A tryptophan set in a helix, among leucines and an isoleucine, marked the binding site on the target, a DUF2787 domain-containing protein. Glutamates, an arginine, an asparagine and a tyrosine added polar groups to this surface.

Target: MTIPFFRGGFALPVAQALLVLLDQEVAKTELNIERLSQLTFNFRNPGYSAEQGGVHPVEIRLIRGLDGWLFDYVTDFSYQGLGHDAELCKELDFNFLDGEHTMLGWGPLRLAEARELFDIWQRNFIAYCRLECFSVTVAGD

Starting minibinder, 80 residues: SRYAYQVSYAMYINPDEVPRFSAEELREQLDIAKRIAQRGIADPSVSESDKRVFREVVRIADIPDPYEAAAGVIQLLKDN

The two are predicted to dock like this:
Amino acid sequence: MTIPFFRGGFALPVAQALLVLLDQEVAKTELNIERLSQLTFNFRNPGYSAEQGGVHPVEIRLIRGLDGWLFDYVTDFSYQGLGHDAELCKELDFNFLDGEHTMLGWGPLRLAEARELFDIWQRNFIAYCRLECFSVTVAGD
Amino acid sequence: SRYAYQVSYAMYINPDEVPRFSAEELREQLDIAKRIAQRGIADPSVSESDKRVFREVVRIADIPDPYEAAAGVIQLLKDN
């Protein structure tokens, strides 16, 4: 692993397989993470649209903490609305840094609910990554 | 209800991609969907129409062939 994660600082139980996926995406870049304080990953399936549906876009941001890298947020998006009025909106937002986790139509979740939903979400996301369903970009600051 | 969202996330698999998953992966996702559906059935705040869908999720998820079960649950959720 190239990214020195501090797992003890994670607000939700992140699977090792998810950490490995993120590390592999950074390894494909020329980024020098020793000089960076934030990493932003965007996962997109080119075939996803309001009309066709498909695999949702995902954004993950990491931040560098004192004891290693931490999660800032994990956000899953979907189109909402009808026809040409559809807009891409946040559907799930796991805000590790602030501790406020939200689901569209419900608002803030209790921690126990957020942990269960995150586990469901990450299993599906990891499976789609293994199926190579995403075009991925990584940006550093 | 949020149970409906949670079941949908467990089985958010395009039907064409079902054969690309292993039987073990599909069984894991089906077991999660079934557990959530059972919680929805037991929750008095859940509508009877939603409970009927959740009972069908449980029934279809118990089909021994995980490829048939997964395709069936995915189709059920799309129809409702």

All structures and binding changes described here were predicted by computation, and none was measured. Each mutant was compared with the working design, the best binder up to that point.

## Mutant 1: E25F

E25F, in the binder's third helix, gave a large predicted gain and was kept. The starting design could not be placed reliably on the target, whereas the mutant rested F25 against target A127. Alanine's small nonpolar surface probably suited a ring better than a charge.

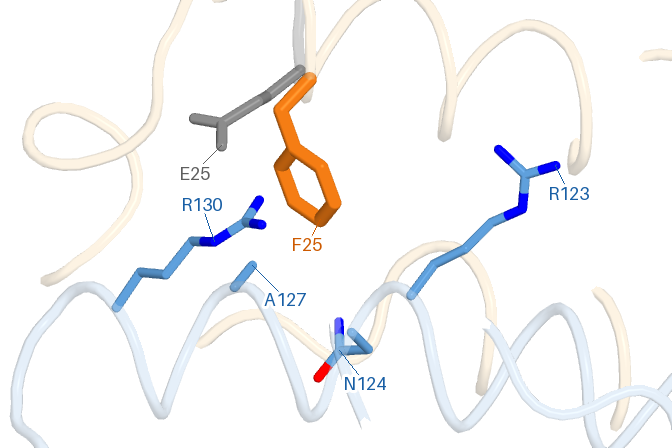
E25F near target R123, N124, A127 and R130, with the old side chain gray, the new one orange and target residues blue. Here and below, any dashes link polar atoms that lie close in one sampled model; the description keeps to bonds found in a majority of the models.

## Mutant 2: Y9L+E17A

Y9L+E17A, in the first and second helices, scored below the working design. L9 reached target I120 and W121 but gave up the tyrosine's hydrogen bond to E91, while A17 lost the glutamate's bond to target Y128. Binder R2 also lost its salt bridge to target E113. Either edit could have been responsible.

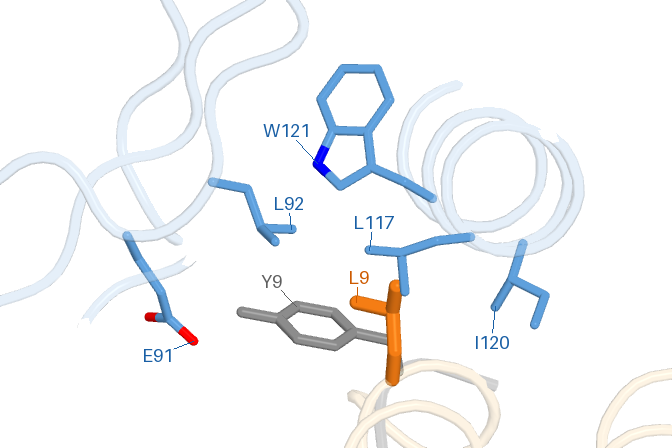
Y9L among target E91, L92, L117, I120 and W121.

## Mutant 3: E17L+F21D

E17L+F21D was predicted to bind far worse, and no reliable complex emerged. Previously E17 had hydrogen-bonded to target Y128, and loop residue F21 had covered target A127, Y128 and L131. Aspartate may have been costly to bury on that nonpolar patch.

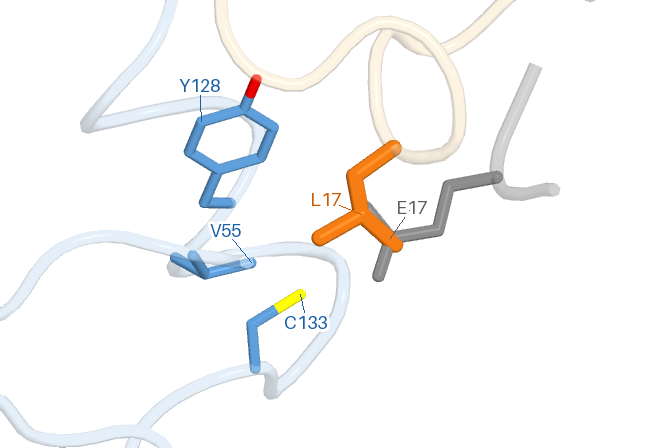
E17L beside target V55, Y128 and C133.

## Mutant 4: Y9L+Q29N

Y9L+Q29N scored above the working design, and both edits were carried forward. L9 again lay against target L92, L117, I120 and W121, a natural setting for leucine. In the third helix, Q29 had only grazed the target, but N29 hydrogen-bonded to its R123 and N124. Neither edit's share was isolated.

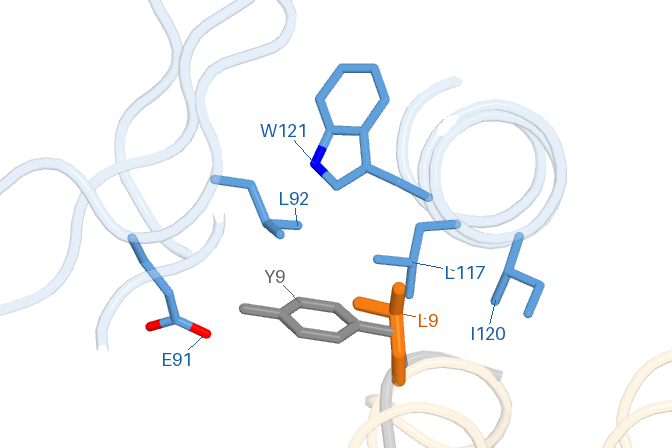
Y9L with target E91, L92, L117, I120 and W121.

## Mutant 5: Y12G

The loop edit Y12G brought a predicted gain and was retained. Tyrosine had hydrogen-bonded to target H56 and the backbone of G54, whereas glycine only brushed N124 and Y128. Binder Y5 gained packing against target E91, but the contacts did not clearly explain the improvement.

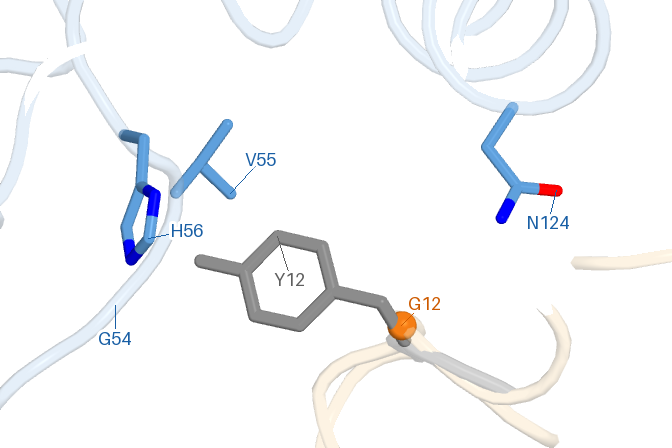
Y12G near target G54, V55, H56 and N124.

## Mutant 6: F21L

F21L left predicted binding about unchanged and was not adopted. Leucine held on to target L131 but lost the ring's contacts with A127 and Y128, suggesting that a smaller nonpolar group sufficed.

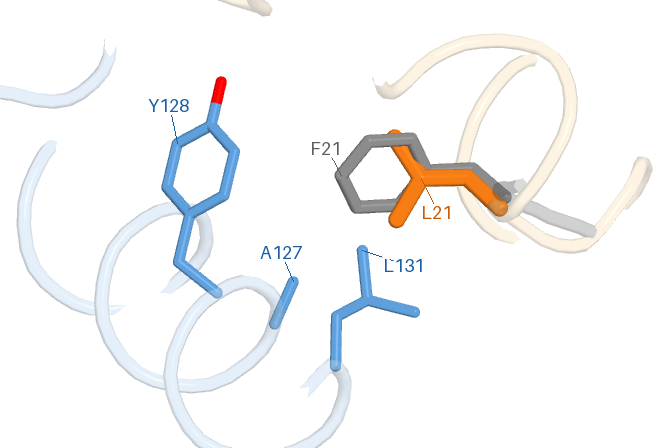
F21L beside target A127, Y128 and L131.

## Mutant 7: E17L+F21L

E17L+F21L was predicted to bind better and became the working design. L17 exchanged a hydrogen bond to target Y128 for packing against Y128 and C133, while L21 again touched only target L131. Since F21L alone had been neutral, the gain probably came from the nonpolar fit of L17.

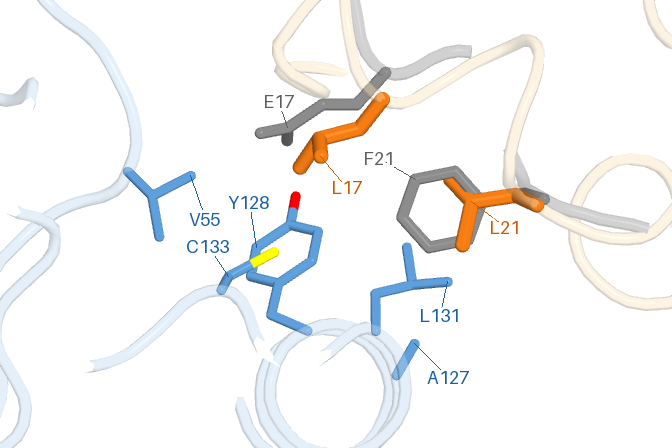
E17L+F21L with target V55, A127, Y128, L131 and C133.

## Mutant 8: R20V

R20V, in the second helix, produced a predicted loss. Both side chains touched target L131, but valine could not replace arginine's hydrogen bond to that residue's backbone, a likely cause of the drop.

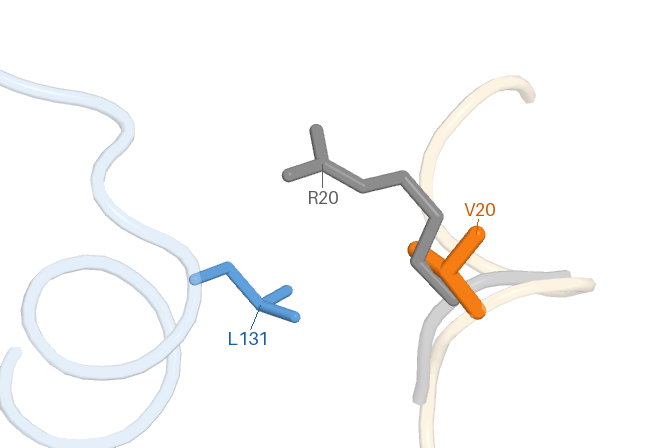
R20V next to target L131.

## Mutant 9: Y5H+F25Q

Y5H+F25Q scored far below the working design. In the first helix, H5 kept tyrosine's hydrogen bond to target E91 and its contact with M103, but no longer reached L92 or L117. Q25 retained target A127 while losing R123 and N124. Thinner packing at either position could have mattered.

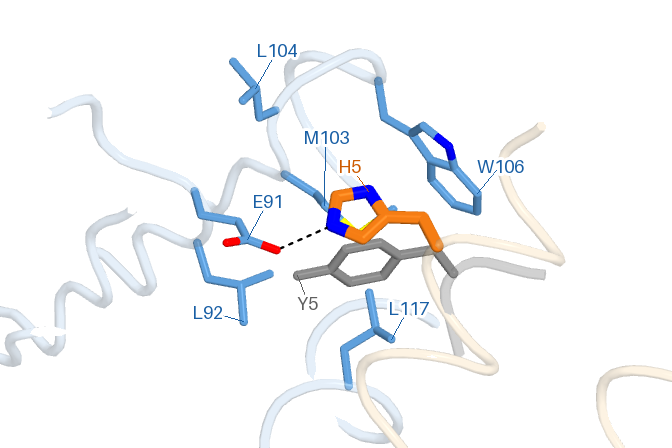
Y5H among target E91, L92, M103, W106 and L117.

## Mutant 10: L9V+F25S

With L9V+F25S came a large predicted loss. The shorter V9 still met target L117 and W121 but missed L92 and I120. S25 merely skimmed target R123, where phenylalanine had spanned R123, N124 and A127. Together the smaller side chains probably buried too little surface.

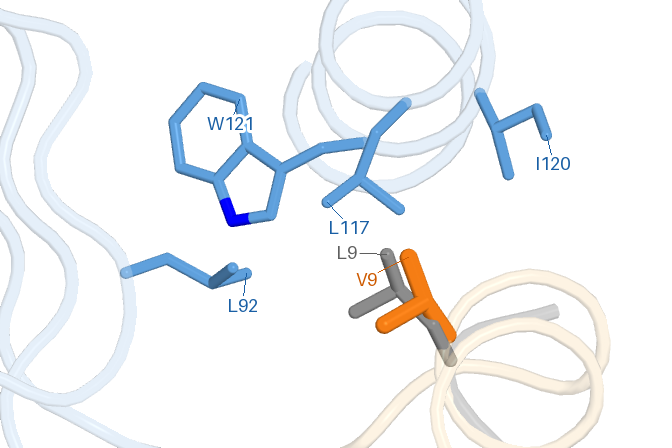
L9V facing target L92, L117, I120 and W121.

## Mutant 11: Y5L

Y5L was predicted to bind worse. Leucine kept target M103 and L117 and added W106, but lost L92 and the hydrogen bond to E91. This partly acidic spot seemed to call for a polar group as well as bulk.

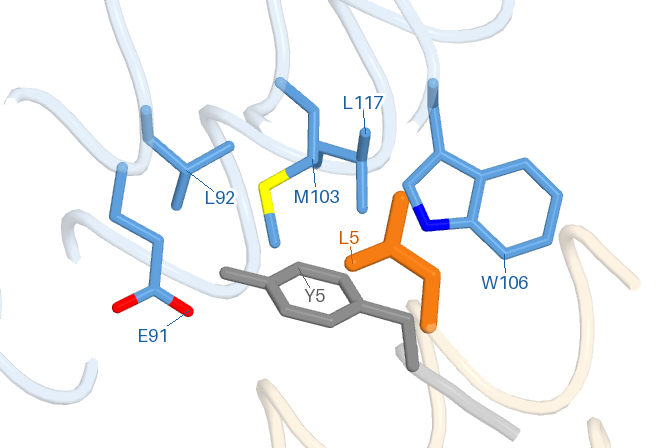
Y5L near target E91, L92, M103, W106 and L117.

## Mutant 12: F25D

F25D scored far below the working design. The ring's packing across target R123, N124 and A127 gave way to a backbone hydrogen bond with R123. Even beside an arginine, a negative charge apparently could not substitute for a broad nonpolar face.

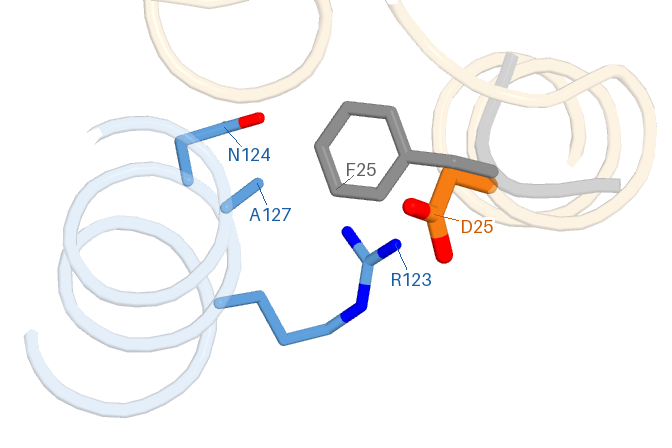
F25D beside target R123, N124 and A127.

## Mutant 13: S1Y+R20D

S1Y+R20D led to a large predicted loss. At the binder's N-terminus, Y1 leaned on target W106, which serine had hardly reached. D20 stayed against target L131 but, like valine, lacked the hydrogen bond to its backbone. That parallel implicated R20D without clearing S1Y.

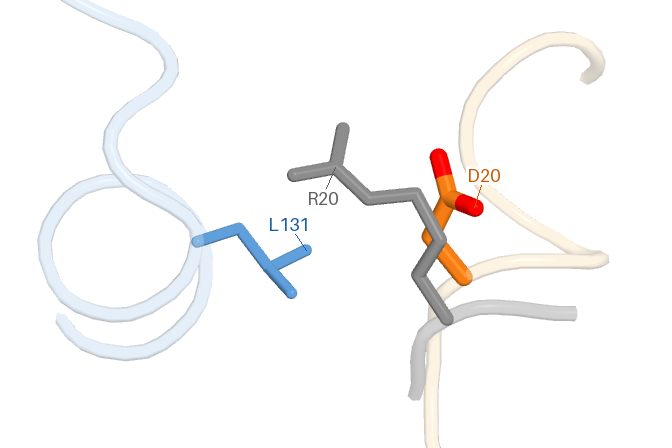
R20D next to target L131.

## Mutant 14: Y5K+A10T

Y5K+A10T, both in the first helix, scored level with the working design and was set aside. K5 lost packing on target L92 and L117 but turned the hydrogen bond with E91 into a salt bridge, perhaps in compensation. T10 preserved alanine's backbone hydrogen bond to target N124.

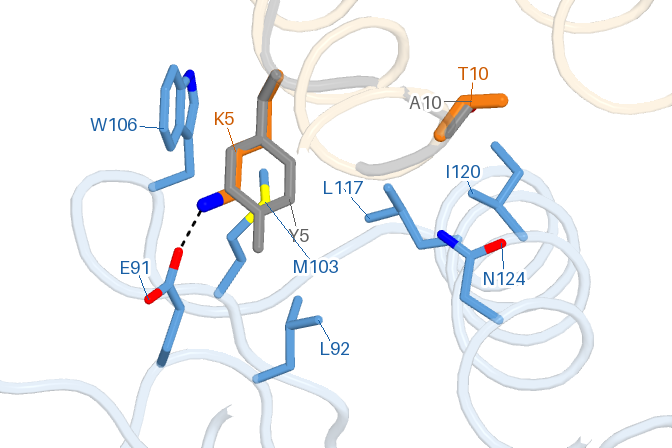
Y5K+A10T with target E91, L92, M103, L117 and N124.

## Mutant 15: Q6K+N14P

Q6K+N14P yielded a predicted gain, and both edits were kept. In the first helix, Q6 had hydrogen-bonded to target E116, whereas K6 formed salt bridges with E113 and E116 while still touching L117. Loop residue P14 settled against target G54 and V55, which asparagine had only grazed. Charge pairing, a stiffer loop or both may have helped.

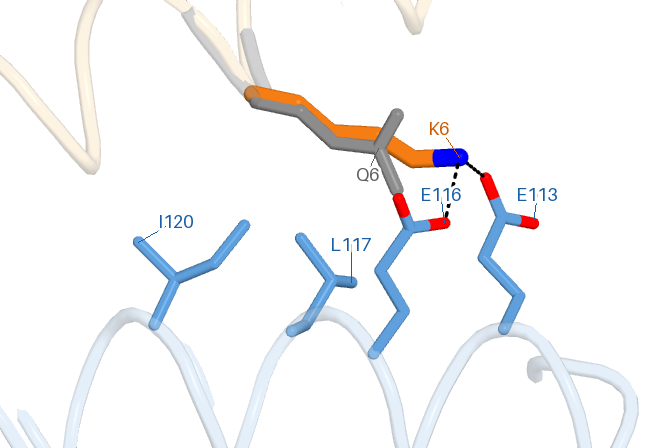
Q6K near target E113, E116, L117 and I120.

## Mutant 16: L17V

L17V made little predicted difference, so leucine stayed. Valine lost target C133 but kept Y128, suggesting that the aromatic ring was the more important partner.

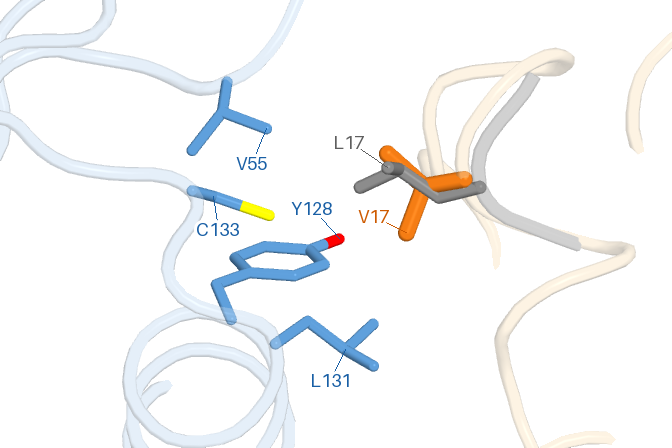
L17V among target V55, Y128, L131 and C133.

## Mutant 17: I13F

The loop edit I13F was predicted to bind about equally well and was not kept. Phenylalanine pressed on target Y128, which isoleucine had scarcely met. Binder A10 lost its backbone hydrogen bond to target N124, possibly cancelling any benefit.

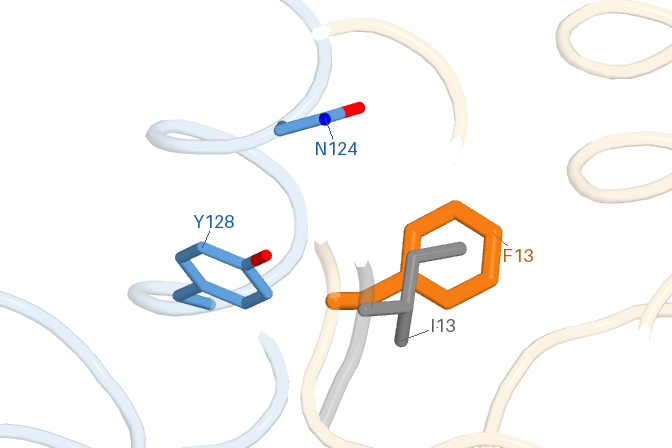
I13F beside target N124 and Y128.

## Mutant 18: A10L

A10L gave neither a clear predicted gain nor a loss, and alanine remained. Leucine kept the backbone bond to target N124 and reached I120. However, binder I32 left target I120 and binder L9 left target L117, so packing seemed merely redistributed.

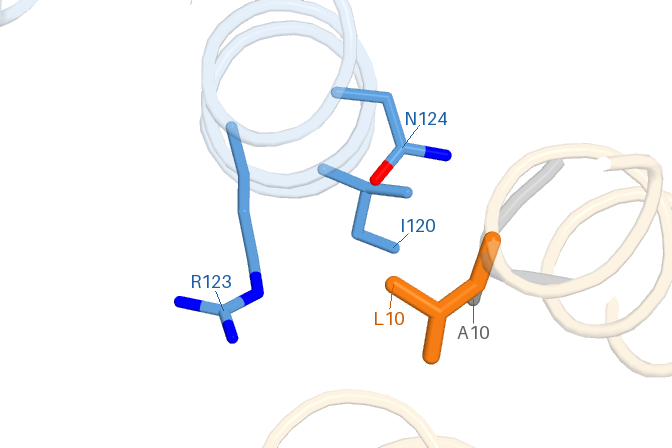
A10L near target I120, R123 and N124.

## Mutant 19: L21M+R52K

L21M+R52K scored about the same as the working design and was not adopted. Methionine extended beyond target L131 to A127 and Y128, although binder L9 lost target W121. Position 52, in the fourth helix, made no lasting target contact with either side chain.

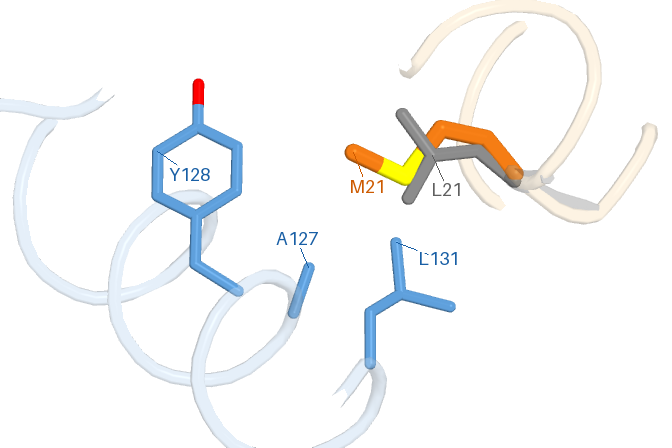
L21M facing target A127, Y128 and L131.

## The final design

Mutant 15 was the best overall and was predicted to bind far better than the start. It carried Q6K+Y9L+Y12G+N14P+E17L+F21L+E25F+Q29N.

Final sequence: SRYAYKVSLAMGIPPDLVPRLSAEFLRENLDIAKRIAQRGIADPSVSESDKRVFREVVRIADIPDPYEAAAGVIQLLKDN

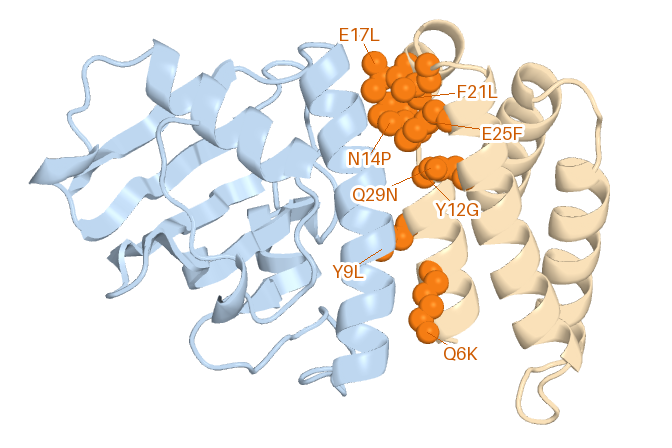
The final complex, with the target pale blue, the binder pale orange and side chains that differ from the start as orange spheres.

## What the target wanted

The predictions favored nonpolar coverage of the target's helical face, most clearly by phenylalanine at binder position 25, over target R123, N124 and A127. Binder L9 occupied the patch formed by target L92, L117, I120 and W121, though it was never tested alone. Leucine or valine suited position 17 against target Y128, and leucine, phenylalanine or methionine suited position 21 against target L131.

Around this core, the favored designs matched the target's polar groups. Binder Y5 hydrogen-bonded to target E91, binder R20 to the backbone of target L131, and binder N29 to target N124. The binder's positive R2, K6 and R39 met the target's acidic E113 and E116. In the binder's loop, glycine was preferred to tyrosine at position 12, while extra bulk at 13, or at nearby 10, brought no predicted benefit.

The predictions argued against acidic residues at binder position 25 and against losing the hydrogen-bond donors at 5 and 20. Less certainly, because the evidence came from paired edits, they also disfavored glutamine or serine at 25 and aspartate at 21.